# Mutating a nanobody against a YvcK family protein

The target, a YvcK family protein from Chloroflexota (possibly a single domain of it): MLRDNRAPEGVPGYPGAIKAILEADLITAGPGSLFTSVLPNLLVPGIVSALRASPATKVYISNIATEEGETDHFTLDDHLRALEDHVGKGLFEYVLANDNLGVQLPAHMKAEQVAPDSDLGDSYAVVKGNIVDLENPWQHDPHRLAEALMHLYWAAKSRVPQE

The starting binder, a nanobody of 118 residues: QVQLVETGGGLVQAGGSLRLSCATSGFTISNSILGWYRQAPGKERELVASISKDYLTLYADSVKGRFTISRDNAKNTISLEMNSLKPDDTAVYYCNIVRPDDPDYNNWGQGTQVTVSS

Computed backbone of the complex, before any changes:
Amino acid sequence: MLRDNRAPEGVPGYPGAIKAILEADLITAGPGSLFTSVLPNLLVPGIVSALRASPATKVYISNIATEEGETDHFTLDDHLRALEDHVGKGLFEYVLANDNLGVQLPAHMKAEQVAPDSDLGDSYAVVKGNIVDLENPWQHDPHRLAEALMHLYWAAKSRVPQE
Amino acid sequence: QVQLVETGGGLVQAGGSLRLSCATSGFTISNSILGWYRQAPGKERELVASISKDYLTLYADSVKGRFTISRDNAKNTISLEMNSLKPDDTAVYYCNIVRPDDPDYNNWGQGTQVTVSS
């Protein structure tokens, strides 16, 4: 899913976005501010229904760092529970999280790294990798993130067992 | 034509270690995404670890820090070093190759059983 920064509650689902969701092979939520970016896009009418109907591989991308004043002290599971509270369980199959916590945030930022640990492994396939930007450690490295998403897409496509 | 043979499974005590190996033939792995998957009785097959041609690795949360995936392109082999094994790691382990030119091709071996006893 391409990021959409539309915020207003109650806006009807955009027909082009719904068509794109139903036709996609890979859909991602995030990275981005949980309450000001990710959730407003998902709460556009029709979007959740289209996501549930779509056969695409669906991945939630865990933020590298918390957002001051919005997700202070949130763990990965706090983000996921907040998502579930608004859009329900089972929307995303995979969670992709950064596991390189050795790259420190700048000292002046009032943010915390989001650790990749999760107790929700029964609901999500939580997958970890080194996807942080070494020079701008509050965000993902765009090249590493793209490669990780392609790993997940291909892994999901290969998952069907021979029975 | 592509063949995948997993070896190295067995019975091990909790806390022990195993090293799985996957020998591949009929295909050169250097441009492929390589992975290890496992399937426990009554569960779906799940991703354990994967490694890209550029050596970016992904791990399932449940195995991060205990398992290490590696590739040897010259020997056409993929390995999974498993340390600090737990009973929950008991499963059949499969290696898989995603071919960039034929991603729908079934690239699974027969798997190797890993059993971790307490």

The site centres on a target helix carrying Glu147, Ala148, His151, Trp154 and Ala155, flanked by a strand containing Val126 to Lys128 and a loop containing Ser158 and Arg159. The nanobody's CDR2 lies across helix and strand, with further contacts from CDR1, CDR3 and the framework. Residues are numbered sequentially along each chain, not by an antibody scheme.

All structures and binding effects described here are computed, and none is an experimental measurement. Each step mutates the reference, meaning the best design so far, and is compared with it.

## Step 1: S52L

S52L, in CDR2, weakens predicted binding. Ser52 hydrogen-bonds to the target's Glu147 and rests against both it and His151. Leucine cannot supply that bond, which may matter, but the variant has no reliable pose from which to judge. The starting design remains the reference.

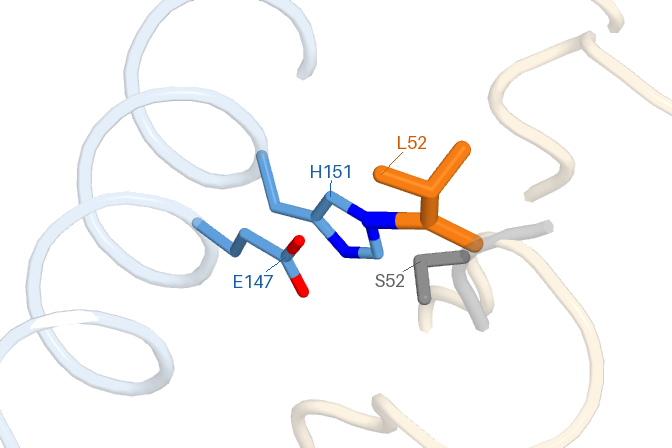
S52L beside target Glu147 and His151, with the old side chain gray, the new one orange and target residues blue. These views use one predicted model apiece and draw its polar contacts as dashes; the text goes by what most predictions agree on, which may be fewer bonds.

## Step 2: L56W

With L56W, also in CDR2, predicted binding is much weaker. Leu56 lies against Glu147 and Ala148 on the target helix. The tryptophan variant cannot be placed with confidence, perhaps because its broad indole ring needs more room than this surface offers. Leucine stays.

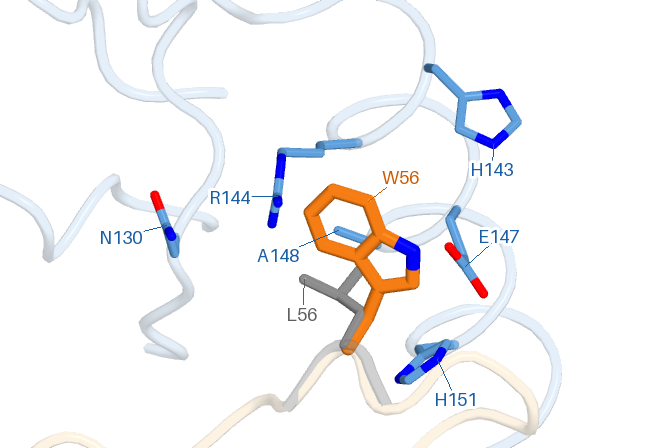
L56W overlaid on the earlier design's pose, near target Arg144, Glu147 and Ala148.

## Step 3: Y59I

Y59I strengthens predicted binding and becomes the reference. This CDR2 position pairs with the target strand through a main-chain hydrogen bond to Lys128, present with either residue. Isoleucine's β-branched side chain generally suits extended backbones and might steady the pairing here, but the unchanged contact does not explain the gain.

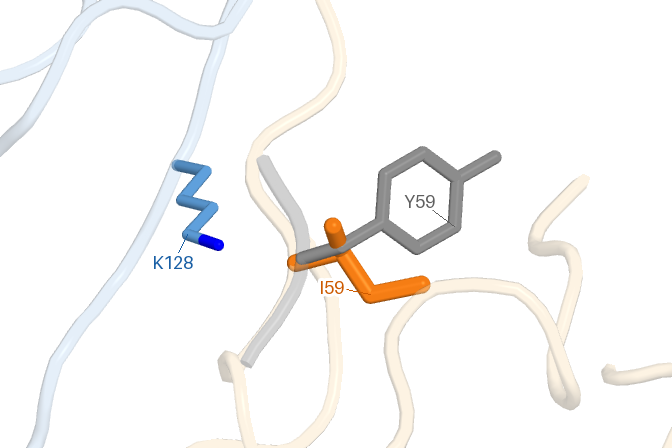
Y59I next to target Lys128.

## Step 4: S52L

On the Ile59 background, S52L again gives weaker predicted binding and is dropped. Leu52 touches the target's Glu147 and His151 but lacks serine's hydrogen bond to Glu147.

The surroundings shift too. The binder's Lys53 gains a salt bridge to Glu147, Tyr55 hydrogen-bonds to it and meets target Arg144, and Asp54 no longer sits near its charge. Meanwhile, binder Leu56 leaves Arg144 and Lys64 loses its packing against target Asp99. The gains apparently do not cover the losses.

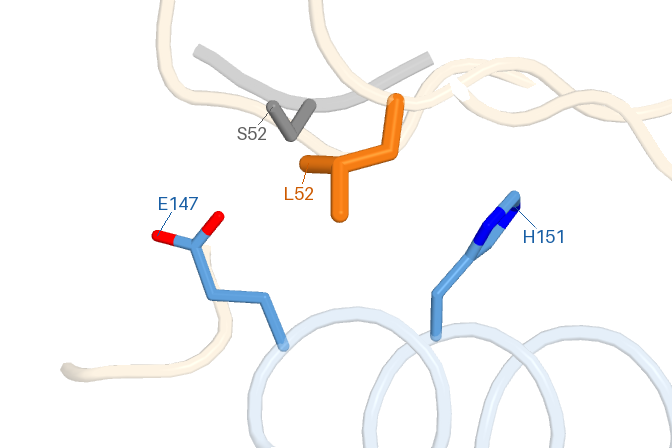
S52L with target Glu147 and His151.

## Step 5: L56Y

Predicted binding is far weaker with L56Y, which is discarded. In the reference, Leu56 nestles against the target's Arg144, Glu147 and Ala148, whereas the tyrosine variant has no dependable pose. Together with tryptophan, this suggests that a rigid aromatic ring fits poorly here.

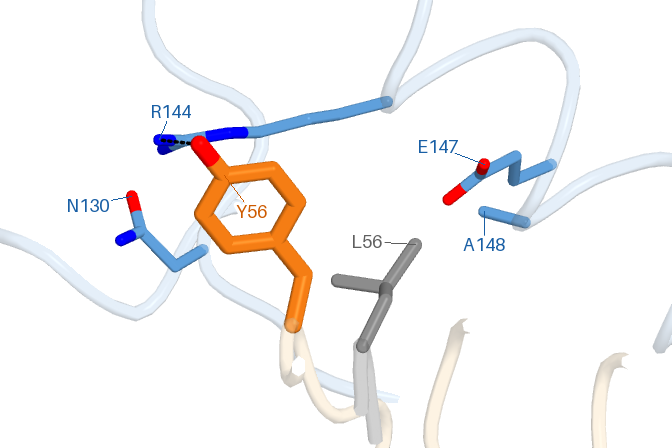
L56Y among target Asn130, Arg144, Glu147 and Ala148.

## Step 6: K53R+L56T+N96Q+P103I

K53R+L56T in CDR2, combined with N96Q+P103I in CDR3, makes predicted binding much weaker. Beforehand, the binder's Lys53 only grazes target Glu147, and Asn96 only grazes Ser158. Leu56 covers its helical patch, and Pro103 leans on target Trp154.

The variant's pose is uncertain. Shortening Leu56 or removing proline's backbone restraint could be costly, but no single mutation can be blamed. None is kept.

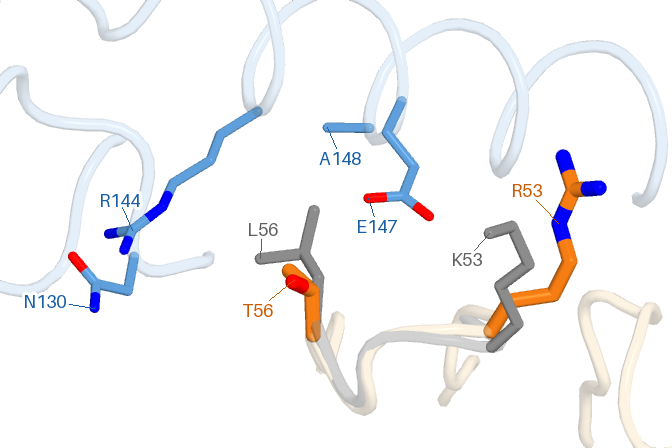
L56T and K53R overlaid on the earlier design's pose, near target Asn130, Arg144, Glu147 and Ala148.

## Step 7: S50V

S50V, in CDR2, leaves predicted binding far weaker, so serine is retained. Ser50 sits against the target's His151 and hydrogen-bonds to it. Valine is larger and has no hydroxyl to offer the imidazole ring, a plausible cause, although the variant yields no trustworthy pose.

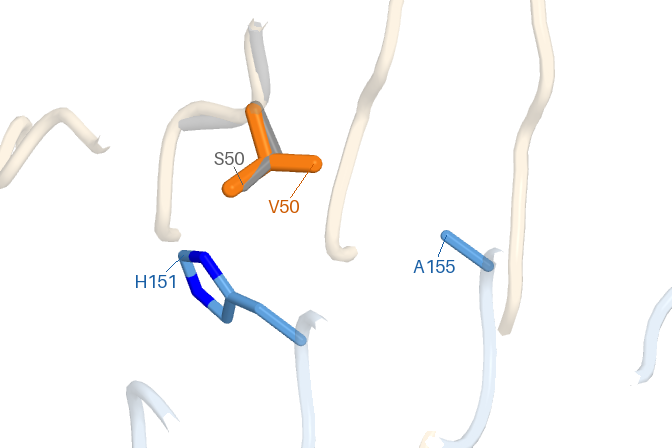
S50V overlaid on the earlier design's pose, beside target His151 and Ala155.

## Step 8: D54S

Predicted binding is stronger with D54S, and this CDR2 mutation joins the reference. Asp54 holds a negative charge close to the target's negative Glu147, while the neutral Ser54 hydrogen-bonds to it. Exchanging repulsion for attraction probably accounts for the gain, despite the binder's Leu47 losing contact with target Val127.

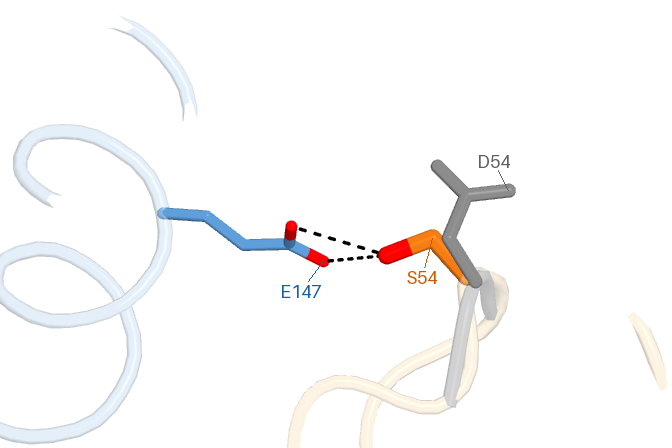
D54S beside target Glu147.

## Step 9: S54G

S54G makes predicted binding much weaker, and Ser54 stays. Without a side chain, position 54 loses its hydrogen bond and scarcely reaches the target's Glu147. Glycine is also uncharged, so serine seems to do more than remove a repulsion: its hydroxyl probably contributes, and glycine may also loosen the loop.

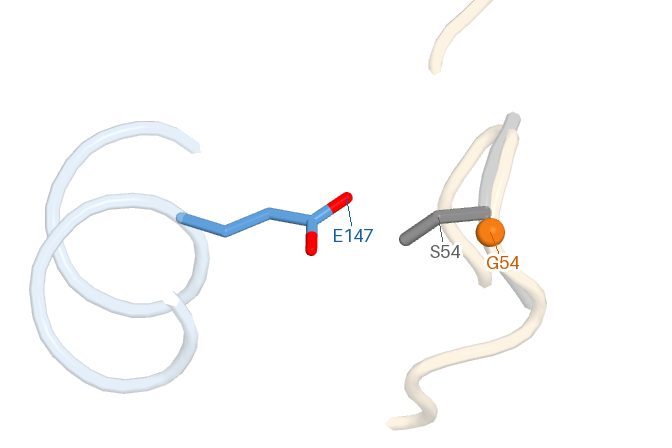
S54G beside target Glu147.

## Step 10: S52L

With Ser54 in place, S52L gives far weaker predicted binding and is set aside. Leucine preserves the packing against the target's Glu147 and His151, but the hydrogen bonds to Glu147 from both binder positions 52 and 54 disappear. This double loss may explain why the penalty is larger than before.

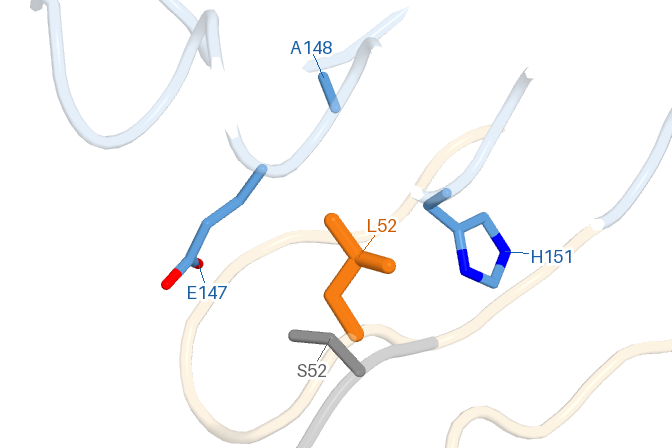
S52L with target Glu147, Ala148 and His151.

## Step 11: Y55G

Y55G, in CDR2, leads to stronger predicted binding and is carried forward. Neither tyrosine nor glycine holds a lasting contact with the target, but Ile33 in the binder's CDR1 now reaches target Met150. The benefit is probably indirect, since glycine allows backbone angles that could let the CDR2 turn settle more comfortably.

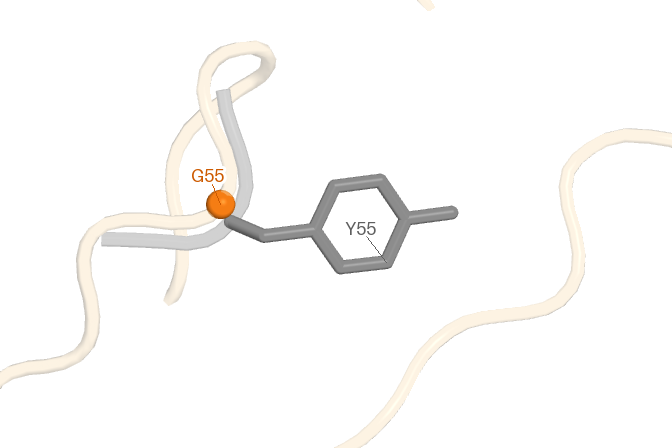
Y55G, with no target residue close enough to be drawn.

## Step 12: L58Y

Predicted binding becomes much weaker with L58Y, and the reference stands. Leu58, in CDR2, sits between the target's strand and helix, touching Val127, Ala148, His151 and Leu152. The variant's placement is unreliable, but tyrosine is plausibly too long and too polar at its tip for this largely hydrophobic recess.

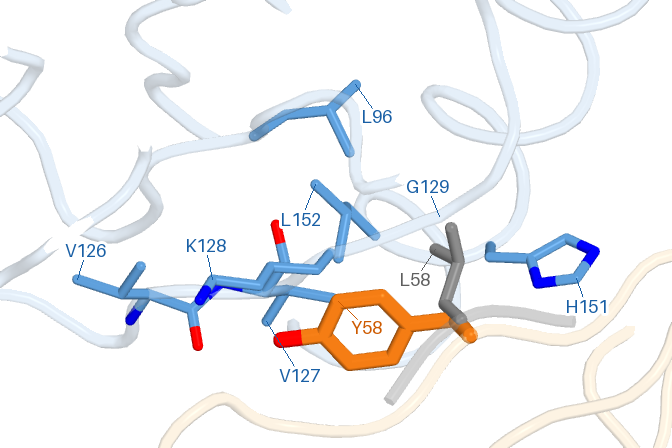
L58Y overlaid on the earlier design's pose, with target residues including Val127, His151 and Leu152.

## Step 13: L58I

L58I also makes predicted binding far weaker and is not adopted. No convincing pose emerges to replace leucine's fit between target Val127 and the helix. Isoleucine matches leucine in size and hydrophobicity but branches nearer the backbone, so the recess appears to select for shape.

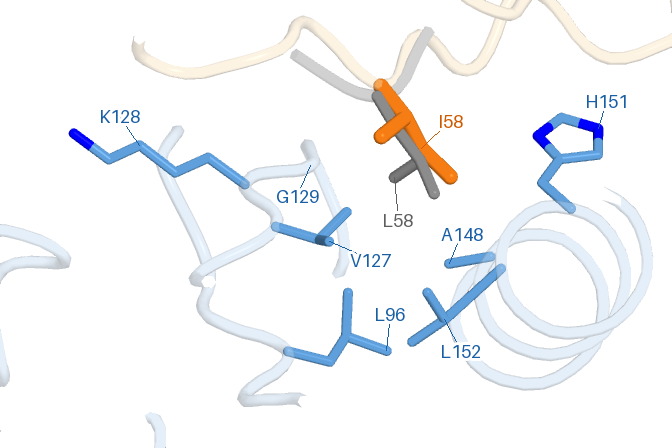
L58I among target Val127, Ala148, His151 and Leu152.

## Step 14: I59Y

Restoring tyrosine through I59Y gives much weaker predicted binding, so Ile59 remains. The main-chain bond to target Lys128 survives, but the packing that isoleucine now makes against that residue is lost. The binder's Ile33 also leaves target Met150, and Ser50 stops packing against His151. On this background, position 59 seems to influence how the wider surface sits.

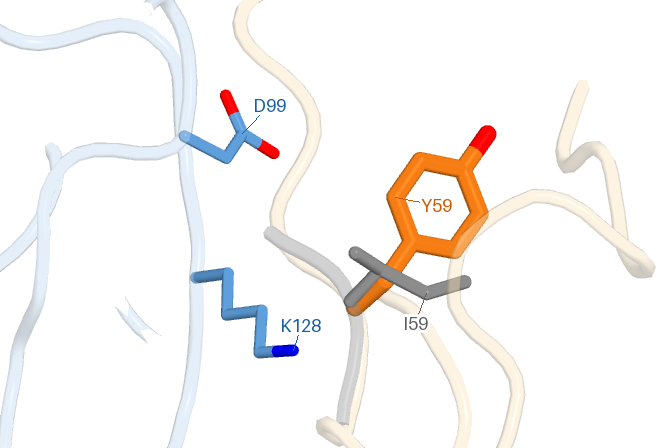
I59Y near target Asp99 and Lys128.

## Step 15: L58P

With L58P, predicted binding is far weaker and the mutation is rejected. The pose is again uncertain. Proline probably cannot fill leucine's space between target Val127 and Leu152, and its ring may distort the binder's backbone just before the pairing with Lys128.

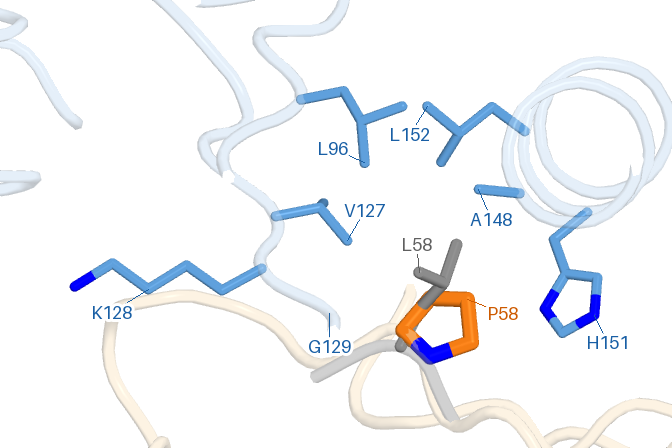
L58P overlaid on the earlier design's pose, among target Val127, Ala148, His151 and Leu152.

## Step 16: I33V

I33V, in CDR1, yields weaker predicted binding, leaving the reference unchanged. Ile33 touches the target's Met150 and His151, while the shorter valine keeps His151 and exchanges Met150 for Trp154. The binder's Ile59 also loses its packing against target Lys128. The cost may come from this altered seating more than from side-chain size itself.

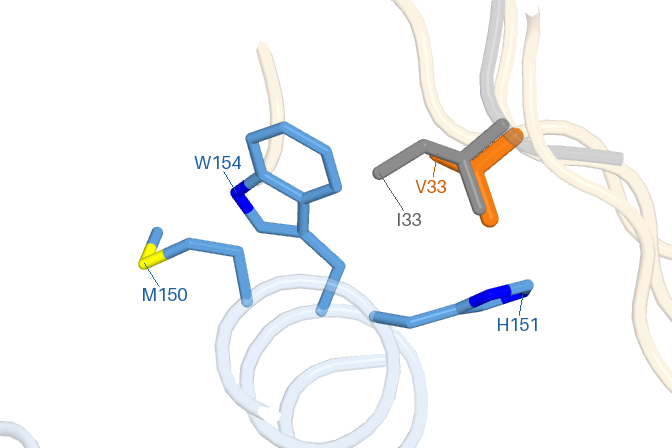
I33V with target Met150, His151 and Trp154.

## Step 17: S50F

Predicted binding is much weaker for S50F, and Ser50 is kept. Phenylalanine removes the hydroxyl that bonds to the target's His151 and adds a large ring, and the variant has no reliable pose. Like valine, it suggests that this position needs something small and polar.

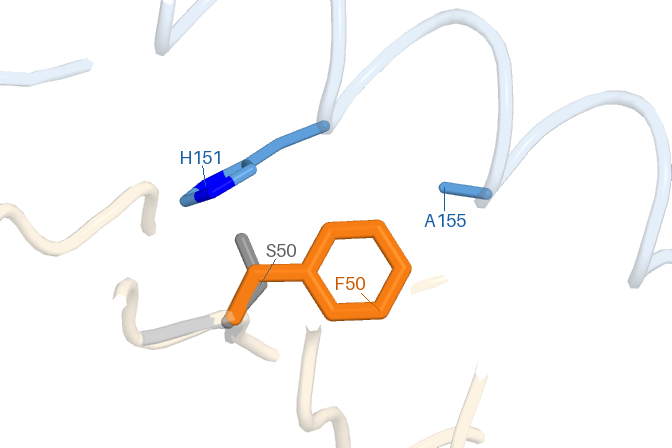
S50F beside target His151 and Ala155.

## Step 18: I33S+S52L+I59Y+D102P

I33S+S52L+I59Y+D102P gives stronger predicted binding and becomes the reference. Ser33 gives up isoleucine's packing on target Met150 and His151, only brushing His151 and Trp154. Leu52 touches Glu147 and His151 without serine's hydrogen bond. Tyr59 keeps the main-chain bond to Lys128 but not the packing, and CDR3 position 102 makes no stable target contact as aspartate or proline.

Around them, the binder's Lys53 and Ser54 gain hydrogen bonds from their backbones to target Glu147. Binder Leu56 moves from Glu147 and Ala148 to Asn130, and Leu47 leaves target Ala155.

S52L and I59Y each weaken predicted binding alone, so their effects evidently depend on context. A smaller residue 33 may make room for Leu52, and Pro102 may stiffen CDR3, but the gain cannot be assigned to any one mutation.

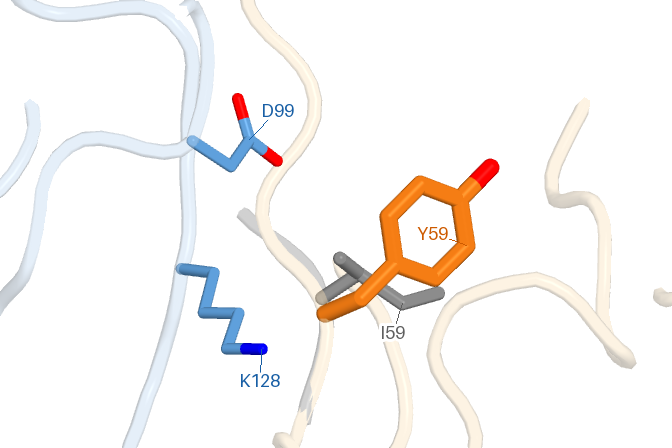
I59Y, one of this step's mutations, near target Asp99 and Lys128.

## The resulting design

The best design overall is that of step 18: QVQLVETGGGLVQAGGSLRLSCATSGFTISNSSLGWYRQAPGKERELVASILKSGLTLYADSVKGRFTISRDNAKNTISLEMNSLKPDDTAVYYCNIVRPDPPDYNNWGQGTQVTVSS

It differs from the start by I33S+S52L+D54S+Y55G+D102P, with position 59 back at tyrosine. Its predicted binding is much stronger than the starting design's, and its interface is modelled with confidence.

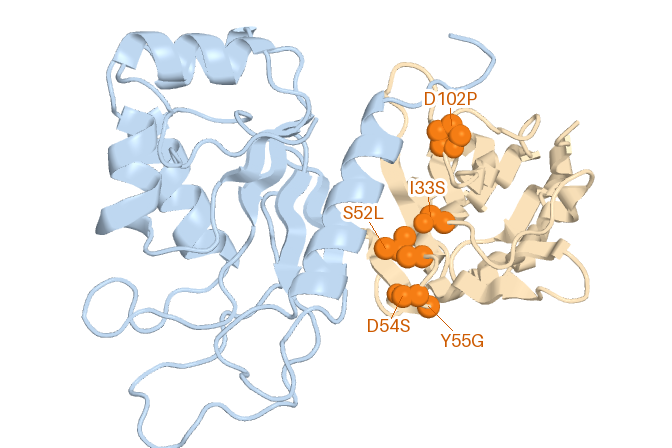
The final complex, with the target pale blue, the binder pale orange and side chains that differ from the start as orange spheres.

## What the target wants from a binder

The predictions favor a CDR2 that fits closely along the helix. Binder position 50 does best as a small hydrogen-bonding partner for target His151. Leucine is preferred at 58, between target Val127 and Ala148, and at 56, finally against Asn130, Ile131 and Arg144. Target Glu147 favors hydrogen-bond donors, supplied by the binder's Ser54 hydroxyl and the backbone at 53 and 54, with glycine at 55 possibly easing the turn.

Two flanks complete the modelled interface, though their roles are largely untested by mutation. On one, binder residues 59 and 61 pair with the target strand, while Asp61 and Lys64 form salt bridges to target Lys128 and Asp99. On the other, binder Val98, Pro103 and Tyr105 cover target Trp154, while Arg45, Asn106 and Trp108 hydrogen-bond to the target backbone between Ala155 and Arg159.

The predictions disfavor aspartate or glycine at binder position 54, larger hydrophobic residues at 50, aromatic rings at 56, and even a conservative replacement of Leu58. Positions 33, 52 and 59 are best judged together, since Leu52 is favored only in the combination with Ser33, Tyr59 and Pro102.